A binder at this site has to cover two different surfaces at once: a face of beta strands and a neighbouring helical region, both with hydrophobic side chains to bury and charged ones to accommodate. The target is the ATP synthase epsilon chain of Bartonella quintana, and the binder is a 74-residue minibinder that meets it with two helices. All structures and binding effects described here come from computer prediction, not from measurement at the bench.

Target sequence: MENKRVEHFLFELVSPEKLVFSEQVISVVIPSASGALTVMAHHEPLVASIVLGSVRVLTSSGEKLFAVCRGVANITSSGCSLLVEKVVAVEHLSFDVLEQQISQVRATLEGDSDDRISHKVQDFFHQLTNADGVLTEA

Starting design: SDEEDDVELQLLVIILMRDQALKIIYKKYKKFKKLVKDESDEDKKLYDKLFKILMEQISKFYEKAMEKVIKENQ

Computed backbone of the complex, before any changes:
Amino acid sequence: MENKRVEHFLFELVSPEKLVFSEQVISVVIPSASGALTVMAHHEPLVASIVLGSVRVLTSSGEKLFAVCRGVANITSSGCSLLVEKVVAVEHLSFDVLEQQISQVRATLEGDSDDRISHKVQDFFHQLTNADGVLTEA
Amino acid sequence: SDEEDDVELQLLVIILMRDQALKIIYKKYKKFKKLVKDESDEDKKLYDKLFKILMEQISKFYEKAMEKVIKENQ
């Protein structure tokens, strides 16, 4: 693939209280009444009803995720505006929270195993909770 | 109603967090399977069982969180 720029468009997410998100984005998937709708640059003009669901936004720096209820999407030549009655940004799950959840399962399984199986269980959870294992050395 | 919408939105957030957790675990397990591909069939079966239990237990954390939201709003 040659050096090809990824086209962007303006996406804005608005609640009655504030402008929640406003950035140049690569794509957005919105929960329209007729099903999930993917919007990219140069999408034809459209007005769509929004139902309870997730909004997935792809930016050059990564994905963002929002939970929304009832609203309207307005797609025009200037971009896409999503007006919703309620919205919550969905945080990326922290590794500490996930590791804590995994640790509880590990404790139960290690307690019920014989010596050989317990070593295999320990290895399983060790490998699963380390990012790559290589980066754990001083 | 607004109250019902708030509950549905809270439940949706919990579902999305669960999906994130399961996706991370699944990706790590795929890498783990490559590391243990030459181990015995017995050991590989053990690992698949552990993975399944882990996925089920993680899902249960989120199911309990959803049940709490529903009960608190009855």
């Amino acid at each position: 693939m040659e050096n090809k720029r990824v086209e962007h468009f303006l996406f804005e997410l608005v609640s009655p209280e504030k402008l929640v998100f406003s950035e140049q984005v690569i794509s957005v998937v919105i929960p329209s009444a007729s099903g999930a709708l993917t919007v990219m640059a140069h999408h034809e003009p459209l007005v769509a009803s929004i139902v309870l669901g997730s909004v997935r936004v792809l930016t050059s720096s990564g994905e963002k995720l929002f939970a929304v209820c009832r609203g309207v999407a307005n797609i025009t030549s200037s971009g896409c505006s999503l007006l919703v009655e309620k919205v919550v940004a969905v945080e990326h799950l922290s590794f500490d929270v996930l590791e804590q959840q995994i640790s509880q399962v590990r404790a139960t399984l290690e307690g019920d195993s014989d010596d050989r199986i317990s070593h295999k269980v320990q290895d399983f959870f060790h490998q699963l909770t380390n990012a790559d294992g290589v980066l754990t050395e001083a | 109603s607004d109250e019902e919408d708030d509950v549905e939105l809270q439940l949706l957030v919990i579902i999305l967090m669960r999906d994130q957790a399961l996706k991370i675990i699944y990706k790590k397990y795929k890498k783990f399977k490559k590391l243990v591909k030459d181990e015995s069939d017995e050991d590989k079966k053990l690992y698949d069982k552990l993975f399944k239990i882990l996925m089920e237990q993680i899902s249960k954390f989120y199911e309990k969180a959803m049940e709490k939201v529903i009960k608190e709003n009855q």

Each trial is made from, and compared with, the best design so far. Mutations carry forward only where stated.

Trial 1, M17N/L54V/F61Y, is predicted to improve binding. Binder Leu54 lies against target Ile102, Val105 and Phe125, whereas the shorter valine meets Phe124, Phe125 and Leu128. Binder Tyr61 keeps the contact with target Gln101 and adds Val97, while asparagine at 17 gives up most of methionine's packing against target Val90 and Leu93. Better seating of the second helix may outweigh that loss, though no mutation is isolated. All three carry forward.

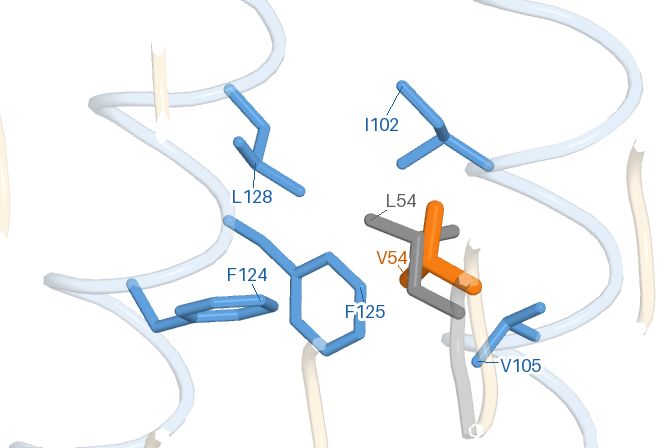
L54V among target Ile102, Val105, Phe124, Phe125 and Leu128, with the old side chain gray, the new one orange and target residues blue. Each close-up shows one of several predicted models, with close polar atoms joined by dashes; only those that persist from model to model count as bonds in the text.

In trial 2, A21G/K28R/Q57E leaves predicted affinity about the same. Glycine loosens the contact alanine makes with target Leu98. Binder Arg28 hydrogen bonds to the target backbone at Leu128 and Val134, where lysine uses Asn130. Glutamate at 57 stays against target Val105 but loses glutamine's hydrogen bonds to Gln101 and Gln104, so gains and losses may cancel.

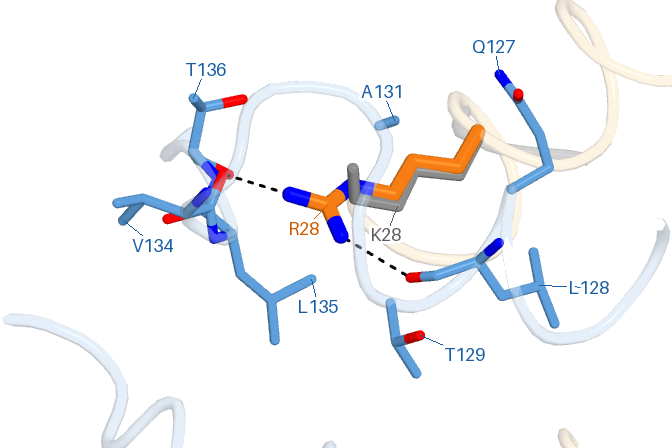
K28R beside target Leu128, Ala131, Val134 and Leu135.

Trial 3, Y29F/Y62F, is predicted to be neutral. Either ring at binder position 29 rests on target Phe124, and position 62 only grazes the target before and after. Neither hydroxyl appears to contribute much.

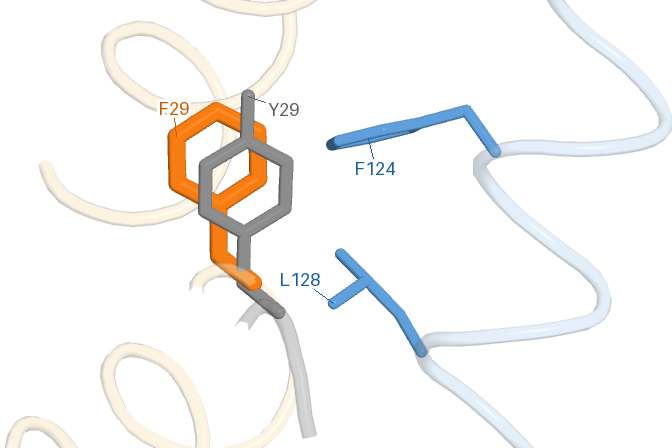
Y29F beside target Phe124 and Leu128.

With V13I/I53W/Q57F in trial 4, predicted binding is essentially unchanged. Binder position 13 still meets target Val88. Tryptophan at 53 reaches beyond target Val105 to Thr108 and Leu109, while phenylalanine at 57 retains some packing but cannot form glutamine's hydrogen bonds. The added hydrophobic bulk brings no net gain.

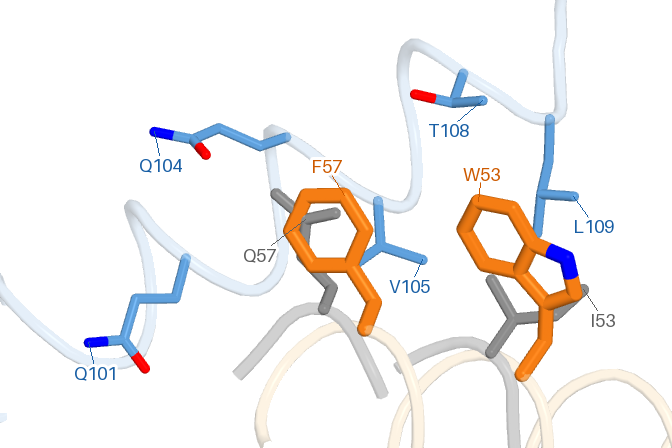
Q57F and I53W with target Gln101, Gln104, Val105, Thr108 and Leu109.

Trial 5 introduces D5Y/L16Y/Y29F, and predicted affinity falls sharply. Binder Asp5's salt bridge to target Arg70 becomes a hydrogen bond with some packing. On the strand face, tyrosine at 16 keeps target Leu65 and Val90 but loses Ser54. Since Y29F is tolerated in trial 3, the likelier causes are the lost charge pair or a ring that fits leucine's site poorly.

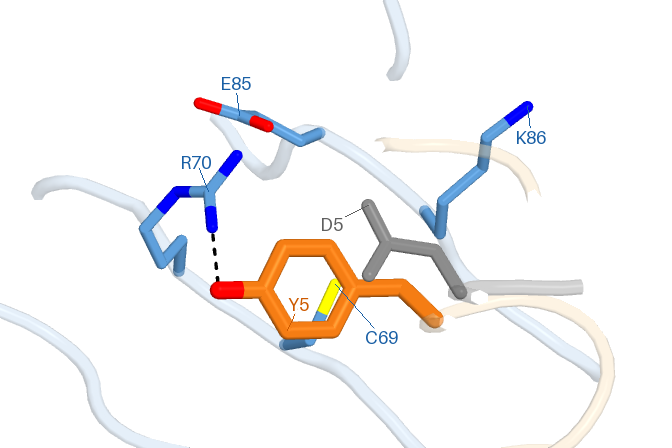
D5Y near target Cys69, Arg70, Glu85 and Lys86.

In trial 6, K23A/K28R is predicted to be neutral. Binder position 23 has no persistent target contact as lysine or alanine. Arginine at 28 stays against target Leu128 and moves the backbone hydrogen bond there from Asn130, apparently an even exchange.

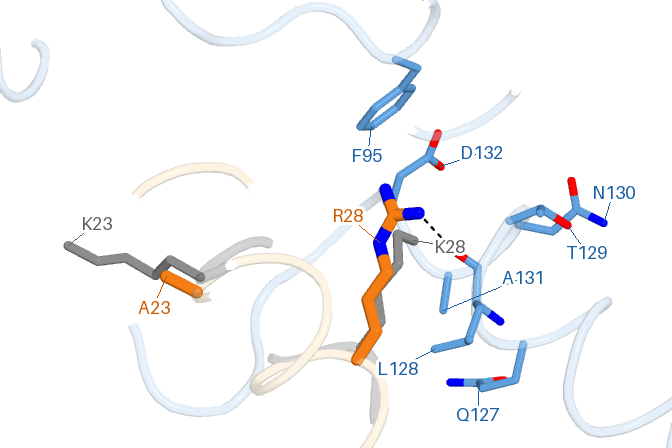
K28R and K23A with target Phe95, Leu128, Asn130 and Asp132.

Trial 7, I53M/Q57E, is predicted to impair binding slightly. Methionine extends binder position 53 from target Val105 to Leu109, but glutamate again loses the hydrogen bonds to target Gln101 and Gln104. Unlike an amide, a carboxylate cannot donate a hydrogen bond, and the extra packing may not quite compensate.

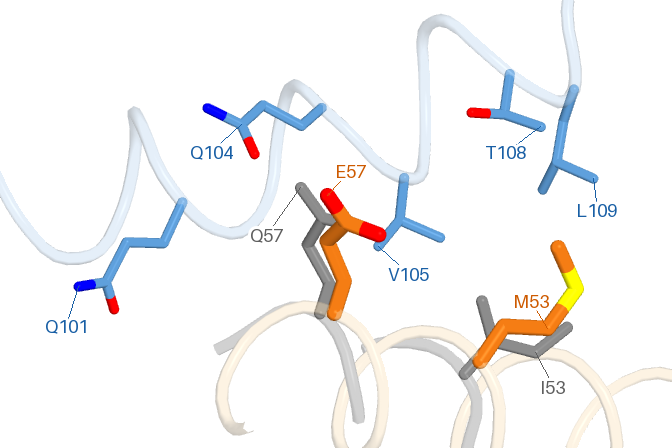
Q57E and I53M near target Gln101, Gln104, Val105 and Leu109.

Trial 8 makes N17Q/K28R/Y61F, and predicted affinity holds steady. Either amide at binder position 17 only brushes the target, and arginine again bonds to the backbone of target Leu128. Phenylalanine at 61 covers target Val97 and Gln101 as tyrosine does, suggesting that the ring matters more than its hydroxyl.

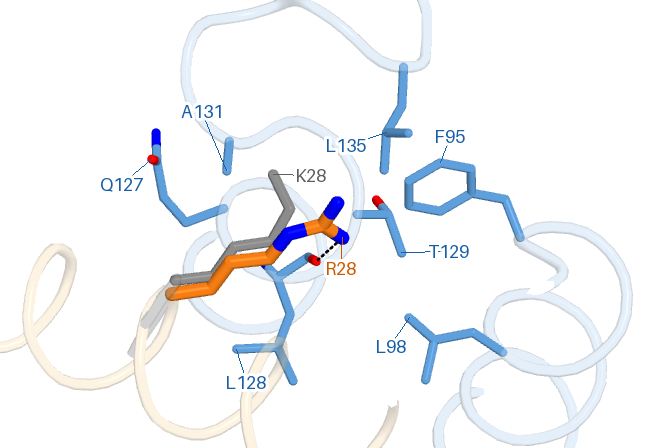
K28R with target Phe95, Leu128, Ala131 and Leu135.

For A21G/K28R in trial 9, predicted binding is slightly stronger. Glycine largely withdraws from target Leu98, while arginine leans on target Leu128 and bonds to its backbone in place of Asn130's. These contacts do not clearly explain the gain. Trial 2 differs only by also having Q57E, which implies a small cost for glutamate in that setting. A21G/K28R joins the best design so far.

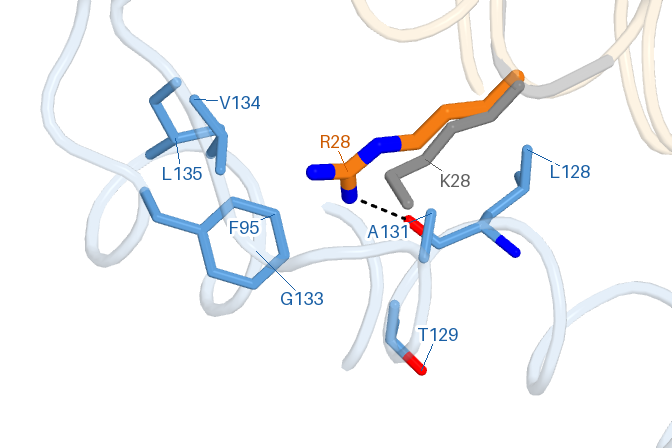
K28R near target Phe95, Leu128, Thr129 and Val134.

Trial 10, G21Y/Y61L, has little effect on predicted binding. Tyrosine fills the space beside binder position 21, touching target Leu93, Val97 and Leu98 and bonding to the Ser94 backbone. Leucine at 61 keeps target Gln101 but loses Val97, so one change may offset the other.

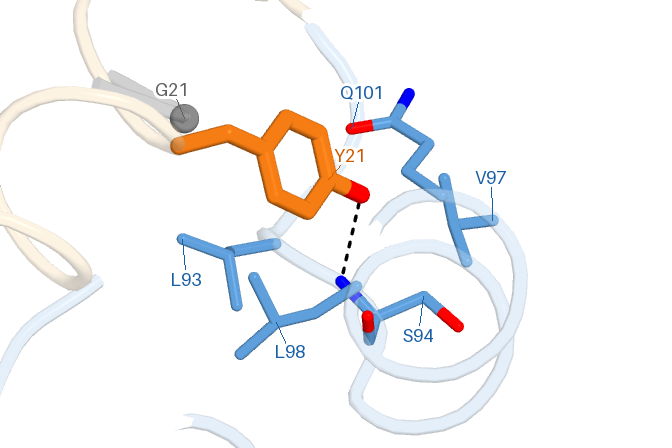
G21Y among target Leu93, Ser94, Val97 and Leu98.

In trial 11, N17H/I53M/Q57E makes predicted affinity rise slightly. Where asparagine hardly reaches the target, binder His17 lies against target Leu93 and Phe95 and hydrogen bonds to the Ser94 backbone. Methionine again adds target Leu109, and glutamate again forfeits glutamine's hydrogen bonds. Elsewhere, binder Arg28 gains a salt bridge to target Glu99. Because I53M/Q57E alone is slightly unfavorable in trial 7, histidine is the likely contributor, although the backgrounds differ. All three mutations carry forward.

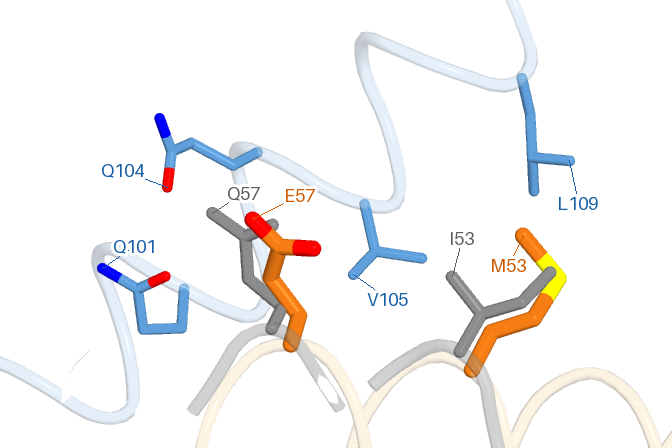
Q57E and I53M beside target Gln101, Gln104, Val105 and Leu109.

Trial 12, R28L/F32N, is predicted to be deleterious. Leucine at 28 still touches target Leu128 but can make neither arginine's backbone hydrogen bond nor its salt bridge to target Glu99. Binder Phe32 covers target Phe124 and Gln127, whereas asparagine only skims Gln127. Either loss could account for the result.

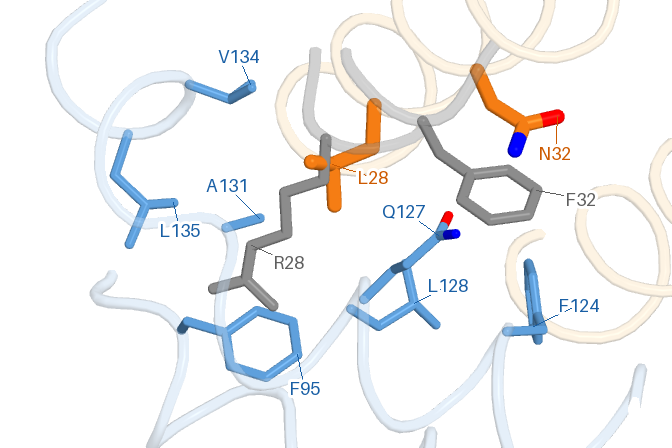
R28L and F32N with target Phe124, Gln127, Leu128, Ala131 and Val134.

With H17W/L50V in trial 13, predicted binding is weaker. Tryptophan keeps target Leu93 but loses Phe95, and its backbone hydrogen bond goes to Glu91 instead of Ser94. Valine at binder position 50 leaves target Val121, keeps Phe124 and picks up Leu109 and Phe125. Both find new partners, so the cost may lie in a poorer fit.

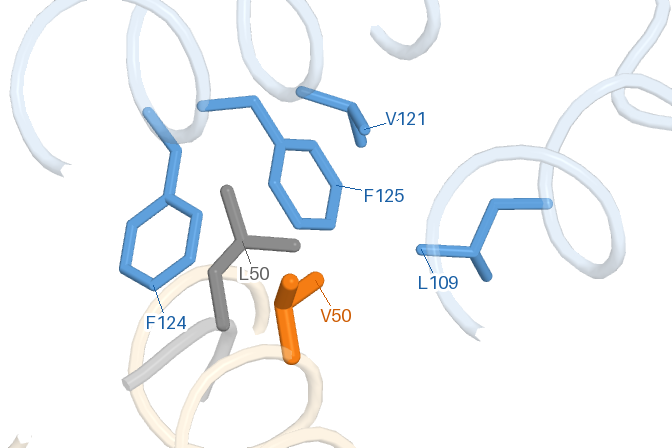
L50V among target Leu109, Val121, Phe124 and Phe125.

Trial 14, D6L/I24Y/E57S, is predicted to be neutral. Leucine removes binder Asp6's salt bridge to target Lys86, but binder Asp2 and Asp5 both pair with that lysine, plausibly compensating. Tyrosine at 24 trades target Leu98 for Leu93 and for Leu135 and Thr136 in the C-terminal tail. Serine at 57 replaces glutamate's packing with a hydrogen bond to target Gln101.

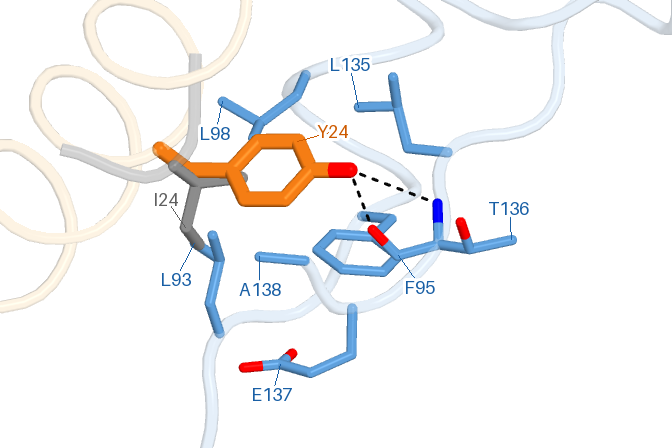
I24Y near target Leu93, Phe95, Leu98, Leu135 and Thr136.

Trial 15 introduces Y61Q/Y62F, and predicted affinity falls. Glutamine at binder position 61 gains a hydrogen bond to target Gln104 but loses the ring's contact with Val97, while binder Phe62 settles against target Leu93. Y62F is tolerated in trial 3, so the missing nonpolar surface at 61 is the more probable cause.

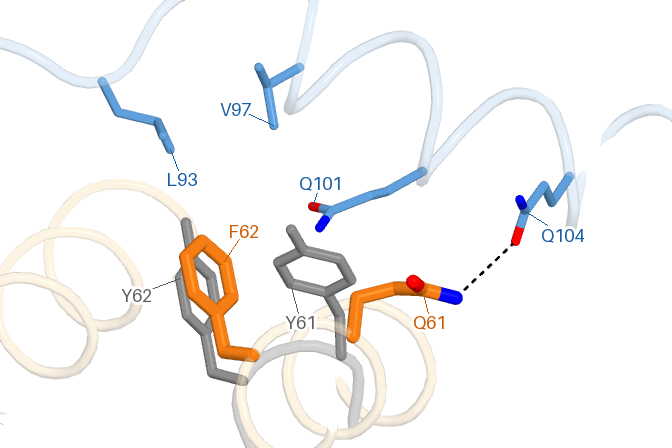
Y61Q and Y62F with target Leu93, Val97, Gln101 and Gln104.

In trial 16, R28K/V54L/E57N is predicted to impair binding. Lysine leaves arginine's partners, target Glu99 and Leu128, for Gly133 and Val134. Leucine at 54 meets target Ile102 instead of Val105 and Leu128, and asparagine at 57 keeps target Val105 while bonding to Gln101. Both reversions lose target Leu128, a plausible explanation, though the three effects cannot be separated.

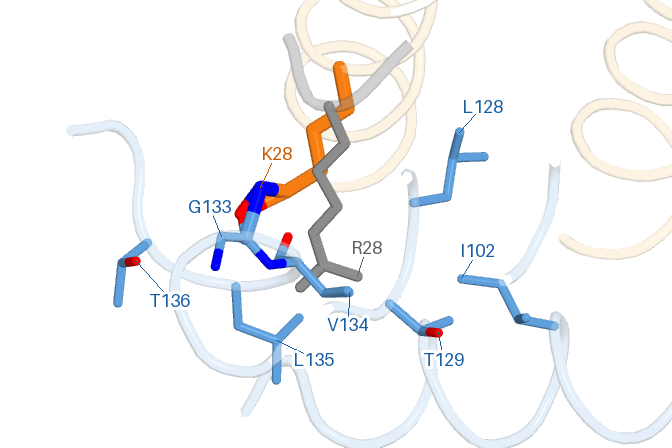
R28K near target Leu128, Gly133 and Val134.

For L16Y/K23W/F32S in trial 17, predicted binding is much weaker. Tyrosine at 16 loses target Ser54 and Ala67, and nearby binder Leu12 and Val13 also lose strand contacts, as if the ring were pushing the helix away. Serine at 32 bonds to target Gln127 but gives up Phe124. Tryptophan at 23 removes a positive charge near target Arg56 without finding a steady partner. L16Y also features in the large drop of trial 5, making it a strong suspect.

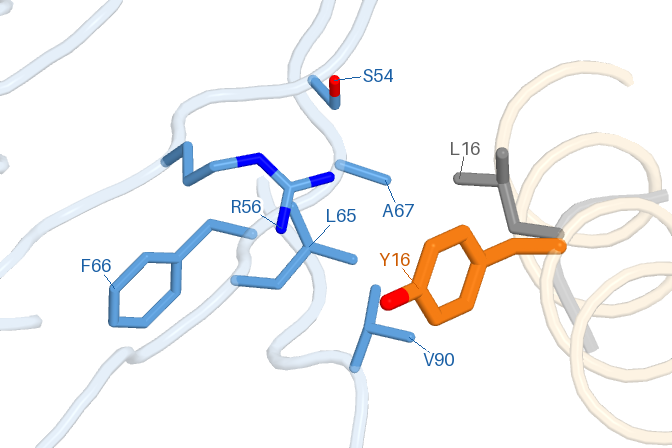
L16Y among target Ser54, Leu65, Ala67 and Val90.

Trial 18, H17Q/K33M, is predicted to be deleterious. Binder position 33 has no lasting target contact in either form. Glutamine at 17 loses histidine's hold on target Phe95 and the Ser94 backbone, and only grazes Val90 and Leu93. This supports a role for the compact polar ring.

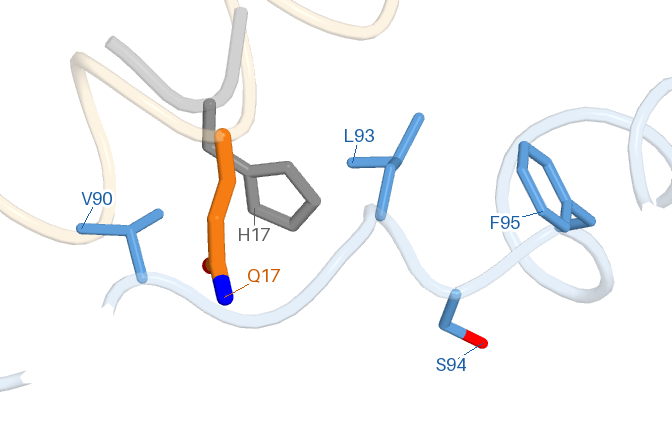
H17Q beside target Val90, Leu93, Ser94 and Phe95.

In trial 19, E8L/K23A/F32Y leaves predicted affinity about level. Binder position 8 touches target Leu52 either way, and alanine at 23 removes the like charge near target Arg56. Tyrosine at 32 preserves the packing on target Phe124 and Gln127 and adds a hydrogen bond to Asp123. Binder His17 loses its bond to target Ser94, which suggests that this bond alone is not decisive.

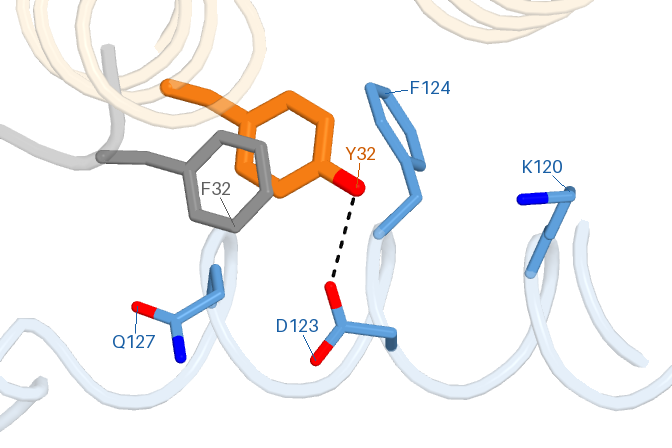
F32Y with target Lys120, Asp123, Phe124 and Gln127.

The best design overall comes from trial 11 and differs from the start by M17H/A21G/K28R/I53M/L54V/Q57E/F61Y. Its predicted binding is far stronger than the starting design's, and its interface is modelled with confidence.

Final design: SDEEDDVELQLLVIILHRDQGLKIIYKRYKKFKKLVKDESDEDKKLYDKLFKMVMEEISKYYEKAMEKVIKENQ

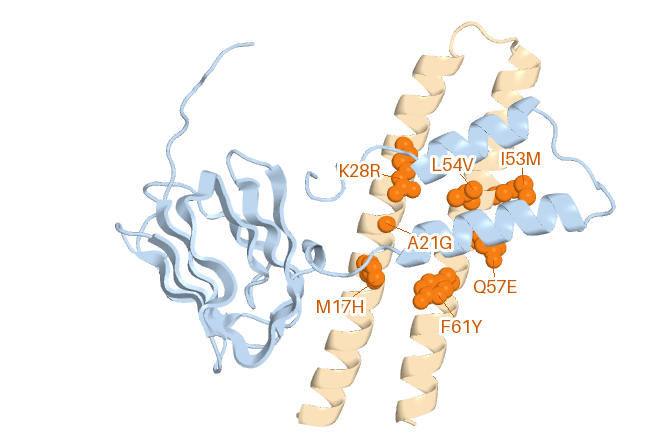
The final complex, with the target pale blue, the binder pale orange and the side chains that differ from the start as orange spheres.

On the strand face, the predictions favor an aliphatic stripe of binder Leu9, Leu12, Val13 and Leu16 over target Leu52, Leu65, Ala67, Val88 and Val90. Beside it, binder Asp2, Asp5 and Asp6 supply negative charge for target Arg70 and Lys86. Further along the first helix, the preferred residues are histidine at 17, against target Leu93 and Phe95, and arginine at 28, between target Glu99 and Leu128.

Over the target's helices, the predictions favor aromatic rings at binder positions 29 and 32 on target Phe124, leucine at 50 and valine at 54 in the hydrophobic patch nearby, and nonpolar surface at 61 facing target Val97 and Gln101. Binder positions 8, 23, 24, 53 and 57 appear more permissive, and extra bulk or hydrogen bonds there bring no clear gain. The changes to avoid are tyrosine at 16, small polar residues at 32, glutamine at 61, and replacing His17 or Arg28 once both are in place. Since every trial combines mutations, each of these preferences is an inference from the overall pattern.